Side-chain swaps in a minibinder against a bacterial DUF4279 domain

This site asks a binder to satisfy charged and aromatic chemistry at once. The target, a bacterial DUF4279 domain-containing protein, presents strands bearing tyrosines, tryptophans, arginines and a few acids, next to a loop that mixes basic and aromatic side chains. The binder is a 64-residue, three-helix miniprotein.

Target sequence: MQQSEELLEDRTLERATGPERVRATFRIYHPDLEPELLTALLEITPSIAWRGGEDSYGWRKRPGFKAPSGGWLLSSRTVMRGNNASAHIDWLLDQLAGKANMIKDLQNRGFMIDVVVGWHATSWNTTPALSPDLMRRLAKLNLPIWFDVYLFGSEEREIS

Starting binder sequence: MSRRERLLRMALAKLRRRGVDDPDAKEELVDAVEEGRDDDVAEIVAHAEVDNKIRQWKARQERR

In silico complex, binder last:
Amino acid sequence: MQQSEELLEDRTLERATGPERVRATFRIYHPDLEPELLTALLEITPSIAWRGGEDSYGWRKRPGFKAPSGGWLLSSRTVMRGNNASAHIDWLLDQLAGKANMIKDLQNRGFMIDVVVGWHATSWNTTPALSPDLMRRLAKLNLPIWFDVYLFGSEEREIS
Amino acid sequence: MSRRERLLRMALAKLRRRGVDDPDAKEELVDAVEEGRDDDVAEIVAHAEVDNKIRQWKARQERR
């Protein structure tokens, strides 16, 4: 490997914009979660849901992996294309329109609820842009949000 | 290092930094990367963090 390649990779990173992939997921967890009841209460079909104790691990059925809690997930991963994080979050919040009181009630009953944004990028010079309006919408729904970032570009030296 | 190996290393490092010692999560991460399910890696890590918090909460309740 040559030091010139590291410098060229830095120049290439300056031209990269946006993530390669982004998704936003609304998540509800609780040890006693009943998927069918949440689906009926929210009037939303989840992307995936499970009960505590099921052979499940997050996004898939998994024999031998006993889930410590039930979960109910709604994700942009199956319905949105493109790499604009705000668009993915907007879509998700549109699905949750009118559900603020129900979300707060669930949180008061001990349900863990948040939004996670997966961010896969080849450039460290990319960031999501969150408008004040988007932040107000999240706050009105009482939704914490966090970004789970994976950056390949700044560490992408060819290592064969 | 291949992209697959980098992805796995980053995911495992995230679990270590967050104090998540979850053998099921590690096994699922390895399987996801080997099966080419790169889309699942971030979600596995995010899921493992919640599972860890729930396990810790349950453990504290039983010590009381």
């Amino acid at each position: 490997m040559q030091q010139s390649e590291e410098l060229l990779e830095d120049r290439t990173l300056e031209r990269a914009t946006g993530p390669e992939r982004v998704r936003a997921t609304f998540r509800i967890y609780h040890p006693d979660l009943e998927p069918e009841l949440l689906t009926a209460l929210l009037e939303i079909t989840p992307s995936i849901a499970w009960r505590g104790g099921e052979d499940s691990y997050g996004w898939r059925k998994r024999p031998g992996f006993k889930a410590p809690s039930g979960g109910w997930l709604l994700s942009s991963r199956t319905v949105m294309r493109g790499n604009n994080a705000s668009a993915h979050i907007d879509w998700l919040l549109d699905q949750l329109a009118g559900k603020a009181n129900m979300i707060k009630d669930l949180q008061n009953r001990g349900f863990m609820i948040d939004v996670v944004v997966g961010w896969h990028a080849t450039s460290w010079n990319t960031t999501p842009a969150l408008s004040p309006d988007l932040m107000r919408r999240l706050a009105k729904l009482n939704l914490p949000i966090w970004f789970d970032v994976y950056l390949f570009g700044s560490e992408e030296r060819e290592i064969s | 290092m291949s992209r697959r190996e980098r992805l796995l290393r980053m995911a495992l490092a995230k679990l270590r930094r967050r104090g998540v010692d979850d053998p099921d999560a590690k096994e699922e991460l390895v399987d996801a990367v080997e099966e080419g399910r790169d889309d699942d890696v971030a979600e596995i890590v995010a899921h493992a963090e919640v599972d860890n918090k729930i396990r810790q909460w349950k453990a504290r309740q039983e010590r009381r």

All structures and effects described here come from computation, and none has been confirmed by experiment. Each mutant is made from and compared with the template, the best design up to that point. Swapped residues always belong to the binder, and their contact partners to the target.

1. The mutant has serine in place of Asp39 and glutamate in place of Asp51, both in helix 3. Asp39 forms salt bridges with target Arg21 and Arg23, and Asp51 rests on Pro68. There is reason to expect that the pair makes binding weaker, and the template stays. Glu51 gains bonds to Tyr57 and Arg60, but Ser39 only hydrogen-bonds to Arg23. The lost charge pairs may outweigh the gains.

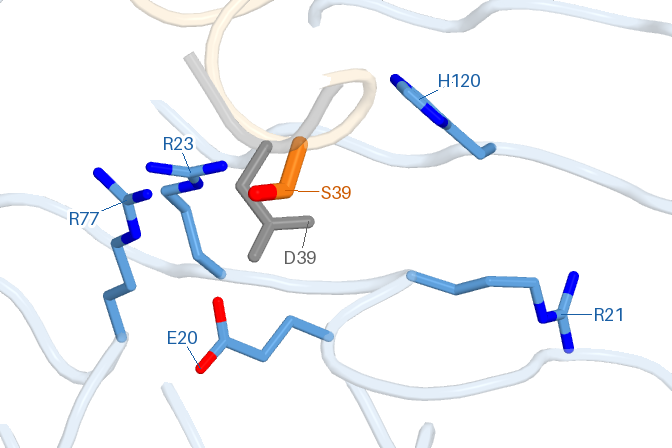
Serine in place of Asp39 near target Arg21, Arg23 and Arg77, with the old side chain gray, the new one orange and target residues blue. Here and below, any dashes link polar atoms that lie close in one sampled model; the discussion ignores those that don't recur across predictions.

2. Glycine goes in place of Glu27 in helix 2, and aspartate in place of Glu43 in helix 3. Glu27 touches target Arg62 and Phe65, while Glu43 bonds to Trp59 and Arg77. These swaps are expected to raise affinity, and both enter the template. Gly27 hydrogen-bonds to Arg62 through its backbone, Asp43 keeps the Arg77 salt bridge, and binder Asp22 now pairs with Arg60. The target's basic loop may settle better, though neither swap can be credited alone.

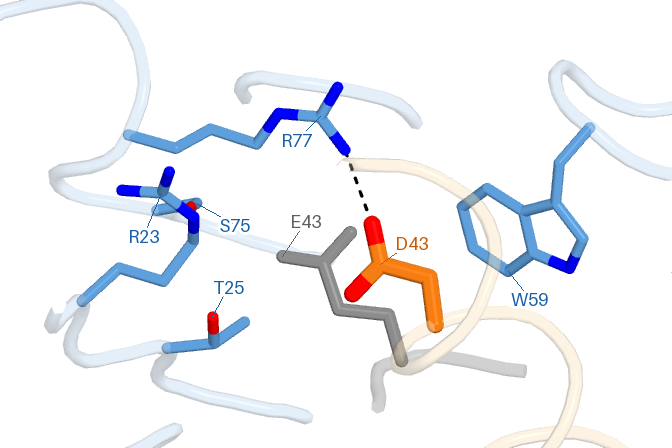
Aspartate in place of Glu43, with target Arg23, Trp59 and Arg77.

3. The mutant carries glutamine in place of Met10 in helix 1 and valine in place of Lys58 in helix 3. Met10 lies against target Tyr150, Leu151 and Phe152; Lys58 touches Pro31 and hydrogen-bonds to the Pro68 backbone. Introduce both and the prediction is a decline in binding. Gln10 bonds to the Leu151 backbone but loses Phe152, and Val58 makes no lasting contact. Either loss could be responsible.

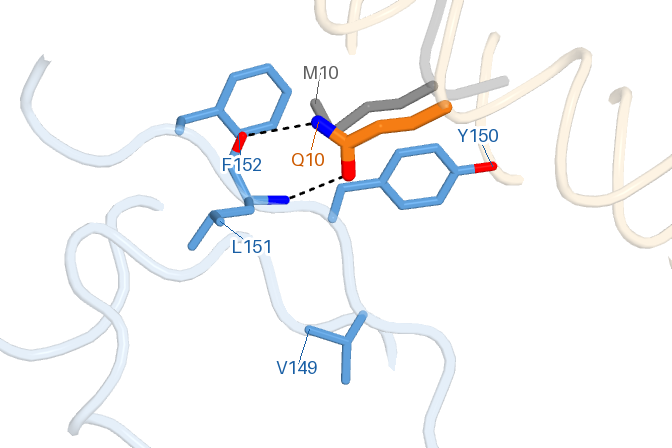
Glutamine in place of Met10, with target Tyr150, Leu151 and Phe152.

4. Glutamine is put in place of Ala11, a helix 1 residue that only grazes target Tyr150. There is reason to expect that this swap makes binding much weaker. No reliable bound arrangement emerges. A plausible inference is that a larger side chain lacks room here, either against the target or within the binder.

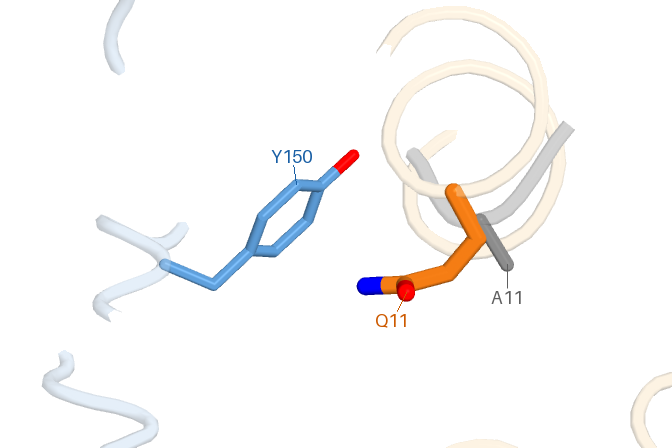
Glutamine in place of Ala11, beside target Tyr150.

5. Helix 1 takes isoleucine in place of Ala11, at the edge of target Tyr150, and threonine in place of Arg18, which pairs with Asp148. The swaps are expected to lower affinity sharply. The binder again cannot be placed with confidence. Crowding at position 11 would fit, although removing the arginine may also contribute.

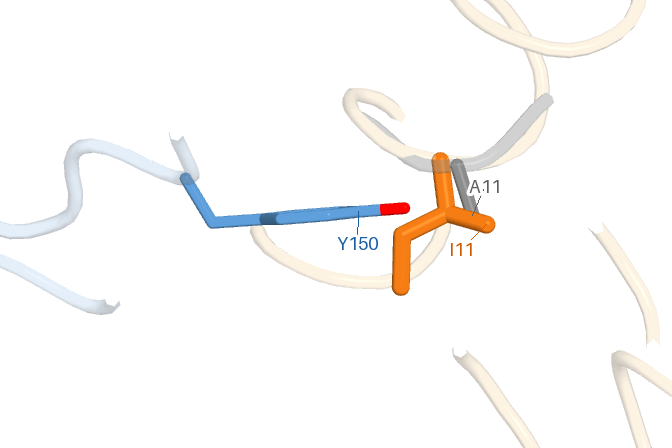
Isoleucine in place of Ala11 beside target Tyr150, with the mutant laid onto the template's pose.

6. The swap is aspartate in place of Glu28, in helix 2. Glu28 lies along target Arg60, Lys61 and Arg62, hydrogen-bonding to the backbone of the latter two. Introduce it and modelled binding declines, so it is not kept. Asp28 gains a salt bridge with Arg60 but loses Lys61, suggesting that the shorter acid follows the loop less well in this template.

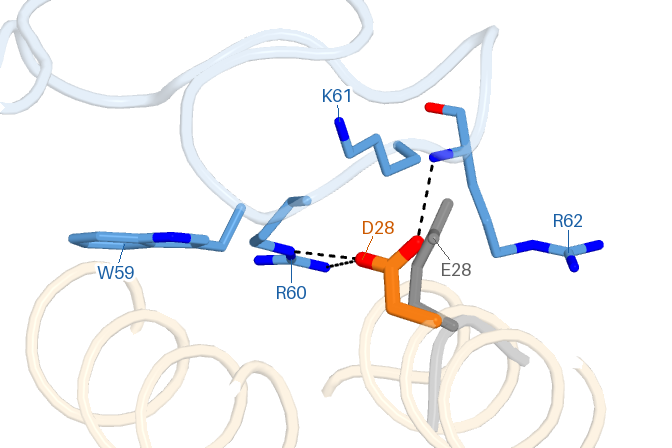
Aspartate in place of Glu28, with target Arg60, Lys61 and Arg62.

7. Helix 3 receives serine in place of Ala46 and methionine in place of Val50. Ala46 brushes target Arg27 and Asp148, and Val50 sits on Tyr29. There is reason to expect that binding becomes neither stronger nor weaker, and the template is unchanged. Ser46 meets Arg27 and Trp146, and Met50 extends to Met112. The added contacts bring no evident net benefit.

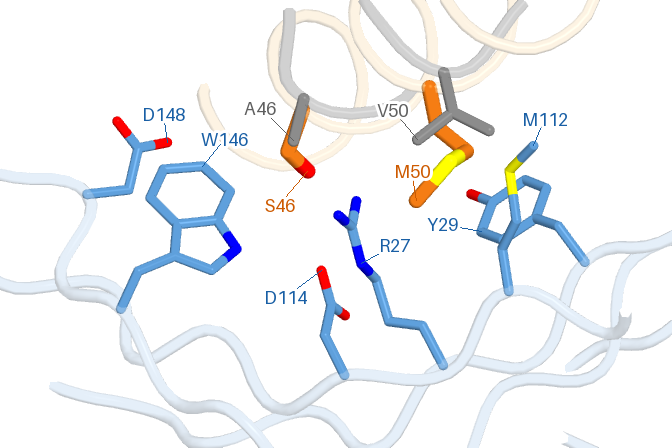
Serine in place of Ala46 and methionine in place of Val50, with target Arg27, Tyr29, Met112 and Trp146.

8. The mutant has leucine in place of Asp39, which in this template forms a salt bridge with target Arg21. This swap in the binder is expected to lower affinity greatly. Leu39 touches Glu20 and Arg23, and binder Arg3 loses its pairing with Glu20. A hydrocarbon side chain probably leaves this charged patch without a suitable partner.

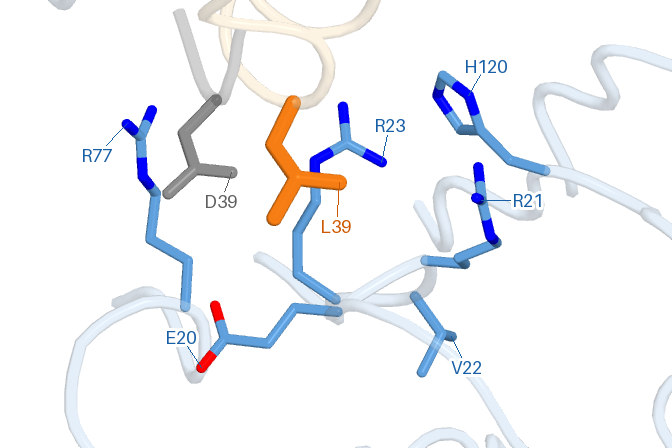
Leucine in place of Asp39, with target Glu20, Arg21 and Arg23.

9. Asparagine goes in place of His47, midway along helix 3. His47 hydrogen-bonds to target Tyr29 and also touches Trp50, Tyr57, Trp59 and Leu73. Introduce the swap and the computed result is an improvement in binding, so it joins the template. Asn47 keeps the Tyr29 bond and the Trp50 contact, while binder Ala46 now bonds to Arg27 and binder Val50 reaches Met112. Although it touches fewer residues, the smaller amide may let the helix seat more closely.

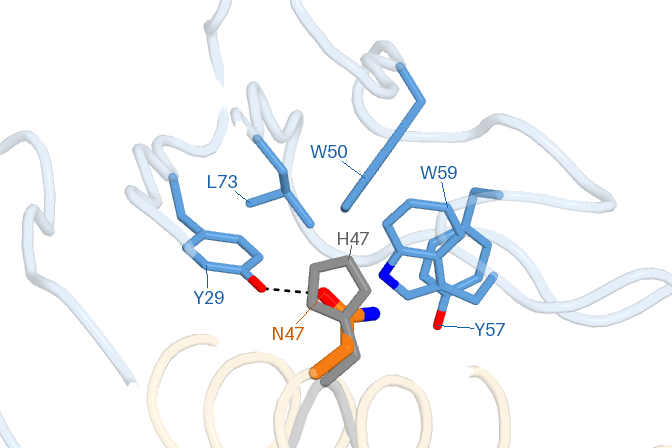
Asparagine in place of His47, with target Tyr29, Trp50, Tyr57 and Trp59.

10. The mutant combines lysine in place of Glu28 with glutamate in place of Asp39. Glu28 follows the target loop from Arg60 to Arg62, and Asp39 pairs with Arg21 and Arg23. There is reason to expect that these swaps make binding far weaker. Lys28 bonds to Tyr57 but gives up the loop's backbone, and Glu39 turns to Arg77. Both a positive charge beside a basic loop and a redirected acid are likely costs.

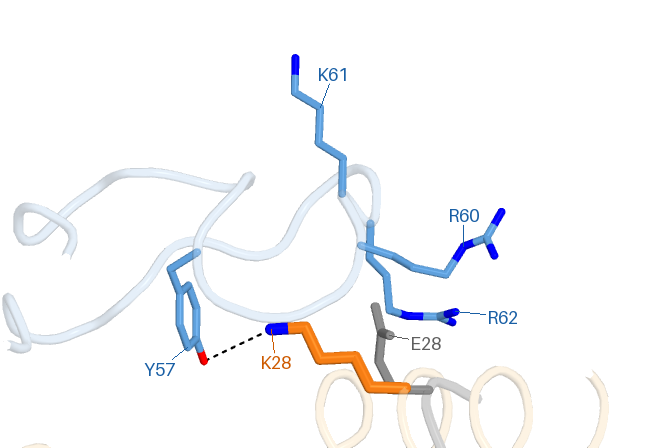
Lysine in place of Glu28, with target Tyr57, Arg60, Lys61 and Arg62.

11. Leucine is put in place of Met10, which covers target Tyr150, Leu151 and Phe152. The swap is expected to leave affinity intact, and the template retains methionine. Leu10 loses Leu151 but holds both rings, suggesting that nonpolar contact with the aromatic pair is what matters here.

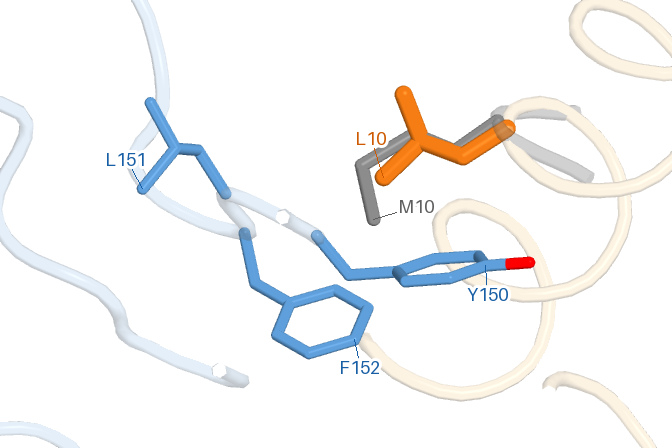
Leucine in place of Met10, with target Tyr150, Leu151 and Phe152.

12. Helix 1 takes phenylalanine in place of Arg3 and glutamine in place of Arg18. Arg3 pairs with target Glu20 and leans on Phe152, while Arg18 pairs with Asp148. Introduce both and predicted binding declines. Phe3 keeps only Phe152, and Gln18 finds no stable partner. The missing salt bridges are the probable cause, in unknown proportion.

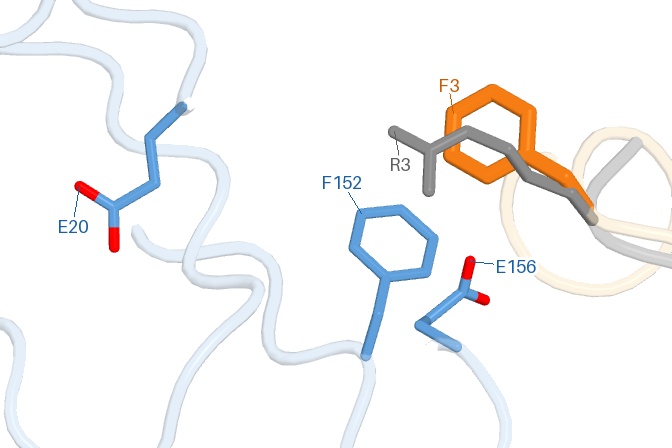
Phenylalanine in place of Arg3, with target Glu20 and Phe152.

13. The mutant has glutamate in place of Lys14, in helix 1, and tyrosine in place of Asp39. Lys14 engages target Asp148, Tyr150 and the Val149 backbone; Asp39 pairs with Arg21 and Arg23. There is reason to expect much weaker binding. No dependable complex is obtained. Glu14 would presumably repel Asp148, and Tyr39 offers the arginines no countercharge.

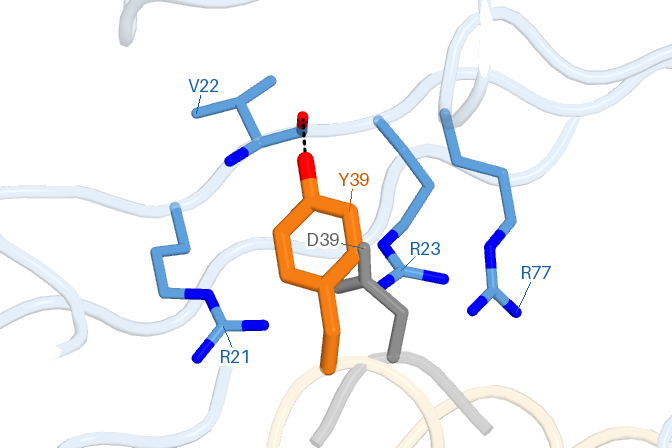
Tyrosine in place of Asp39, with target Arg21, Arg23 and Arg77.

14. Asparagine goes in place of both Asp22 and Lys58. Asp22, in the loop after helix 1, pairs with target Arg60, and Lys58 reaches Pro31 and the Pro68 backbone. The swaps are expected to lower affinity substantially. Asn22 merely skims Phe65, and Asn58 has no persistent contact. The neutral amides appear to release two peripheral holds at once.

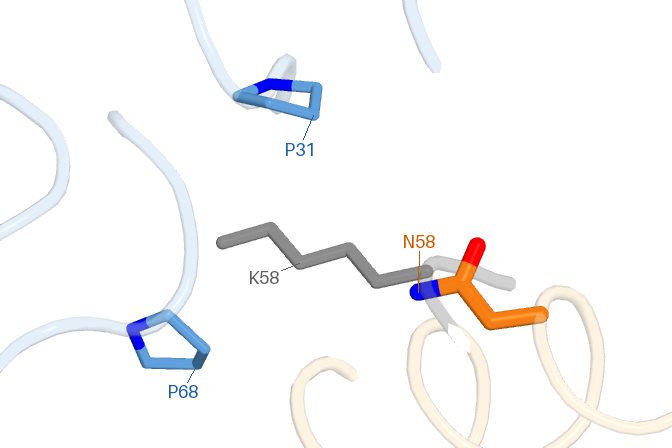
Asparagine in place of Lys58, with target Pro31 and Pro68.

15. The mutant carries aspartate in place of Glu28 and valine in place of Ala46. Glu28 runs along target Arg60 to Arg62, and the Ala46 backbone bonds to Arg27. Introduce the pair and the prediction is an improvement in binding; both are carried forward. Val46 nestles against Trp146 and Asp148, and binder Asn47 adds contacts with Tyr57 and Trp59. Asp28 pairs with Arg60, this time keeping both backbone bonds. Since Asp28 alone scores worse in mutant 6, the gain may come from valine filling space or from the altered surroundings, which now include Asn47.

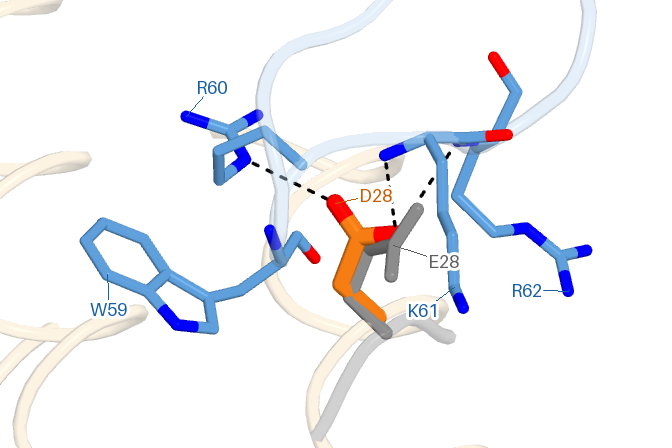
Aspartate in place of Glu28, with target Trp59, Arg60, Lys61 and Arg62.

16. The swaps are tryptophan in place of Arg37, in the loop before helix 3, and aspartate in place of Ile54, within that helix. Arg37 sits near the like-charged target Lys61, and Ile54 rests on Pro68 and Ser69. There is reason to expect that they make binding far weaker. The mutant has no well-defined placement. A charge against proline may be costly, as may the bulky tryptophan.

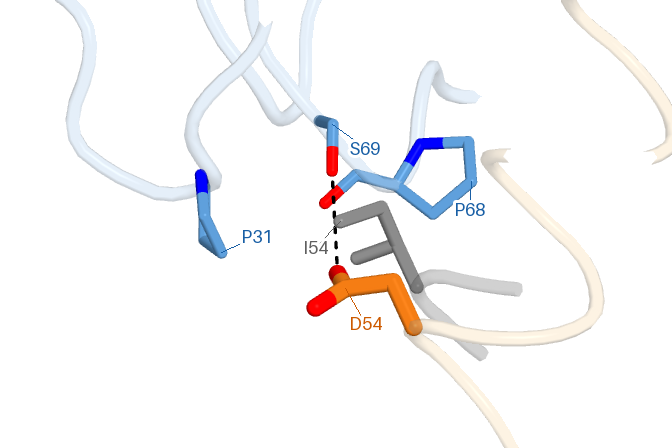
Aspartate in place of Ile54, with target Pro31, Pro68 and Ser69.

17. Helix 1 receives glutamate in place of Arg6 and leucine in place of Ala11. Arg6 pairs with target Glu155 and touches Leu151, Phe152 and Glu156, while Ala11 borders Tyr150. These swaps are expected to lower affinity steeply. No trustworthy pose results. Glu6 would face two acids, and Leu11 again enlarges a position that seems to need a small residue.

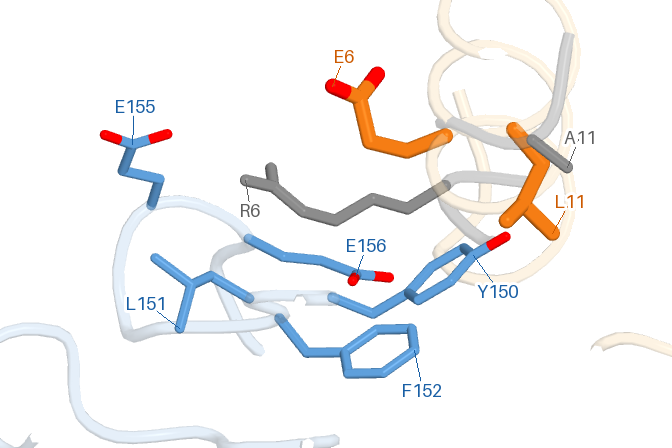
Glutamate in place of Arg6 and leucine in place of Ala11, laid onto the template's pose, with target Tyr150, Phe152, Glu155 and Glu156.

18. The mutant has methionine in place of Val46 and aspartate in place of Asn47. Val46 touches target Trp146 and Asp148, and Asn47 sits among Tyr29, Tyr57 and Trp59. Introduce both and computed binding declines markedly. Met46 adds Val116, and Asp47 still bonds to Tyr29 but shifts toward Arg60 and the Trp59 backbone. Binder Val50 loses Met112. Extra bulk, or a charge among aromatic rings, may unseat the helix.

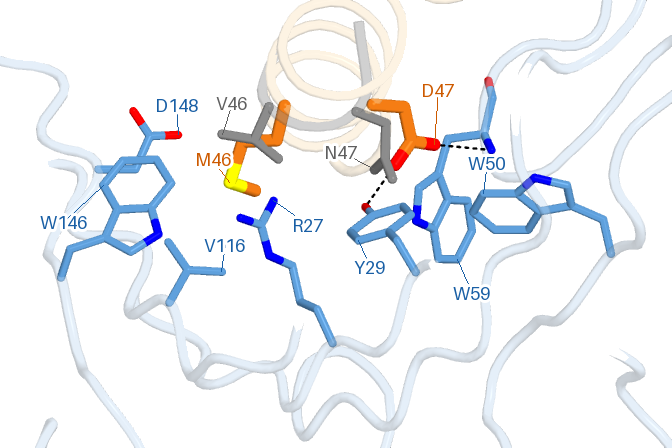
Methionine in place of Val46 and aspartate in place of Asn47, with target Tyr29, Trp59, Val116 and Trp146.

19. Helix 3 takes threonine in place of Asp43 and leucine in place of Arg55. Asp43 pairs with target Arg23 and Arg77 and touches Trp59; Arg55 lies on Pro68, near Arg60. There is reason to expect much weaker binding. Leu55 keeps Pro68 and Thr43 keeps Trp59, but a hydrogen bond to Arg23 replaces the salt bridges, and binder Asp40 loses Arg77. The depleted acidic cluster is the likelier explanation, though the swaps are not tested separately.

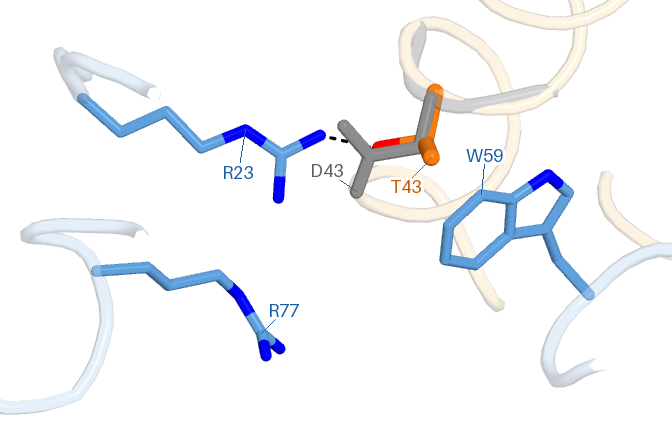
Threonine in place of Asp43, with target Arg23, Trp59 and Arg77.

The best design overall is mutant 15, which differs from the start by Gly27, Asp28, Asp43, Val46 and Asn47. It is predicted to bind far better than the starting design, with a confidently modelled interface.

Final binder sequence: MSRRERLLRMALAKLRRRGVDDPDAKGDLVDAVEEGRDDDVADIVVNAEVDNKIRQWKARQERR

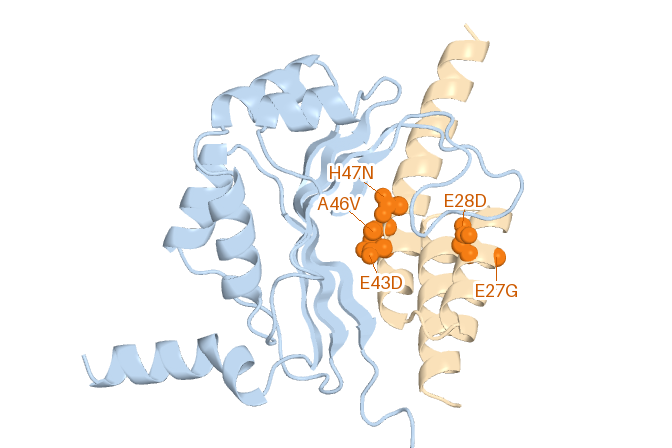
The final complex, with the target pale blue, the binder pale orange and side chains that differ from the start as orange spheres.

The predictions favor a binder that matches the target's charges patch by patch. Binder Asp39, Asp40 and Asp43 answer target Arg21, Arg23 and Arg77, while Asp22, Asp28 and Asp31 meet the loop bearing Arg60 and Arg62. Helix 1 supplies the opposite charge, with Arg3, Arg6 and Lys14 facing target Glu20, Glu155 and Asp148.

Between the charges, the predictions favor modest side chains on aromatic surfaces: methionine or leucine at binder position 10 on target Tyr150 and Phe152, valine at 46 on Trp146, and a small neutral amide at 47 bonded to Tyr29. Binder Ile54 and Lys58 hold the edge at target Pro68. The clearest things to avoid are enlarging Ala11 and replacing Asp39 with a nonpolar residue. Reversing a paired charge, neutralizing position 43, shortening Lys58 and placing an acid at 47 or 54 also look unfavorable, though that evidence comes only from combined swaps.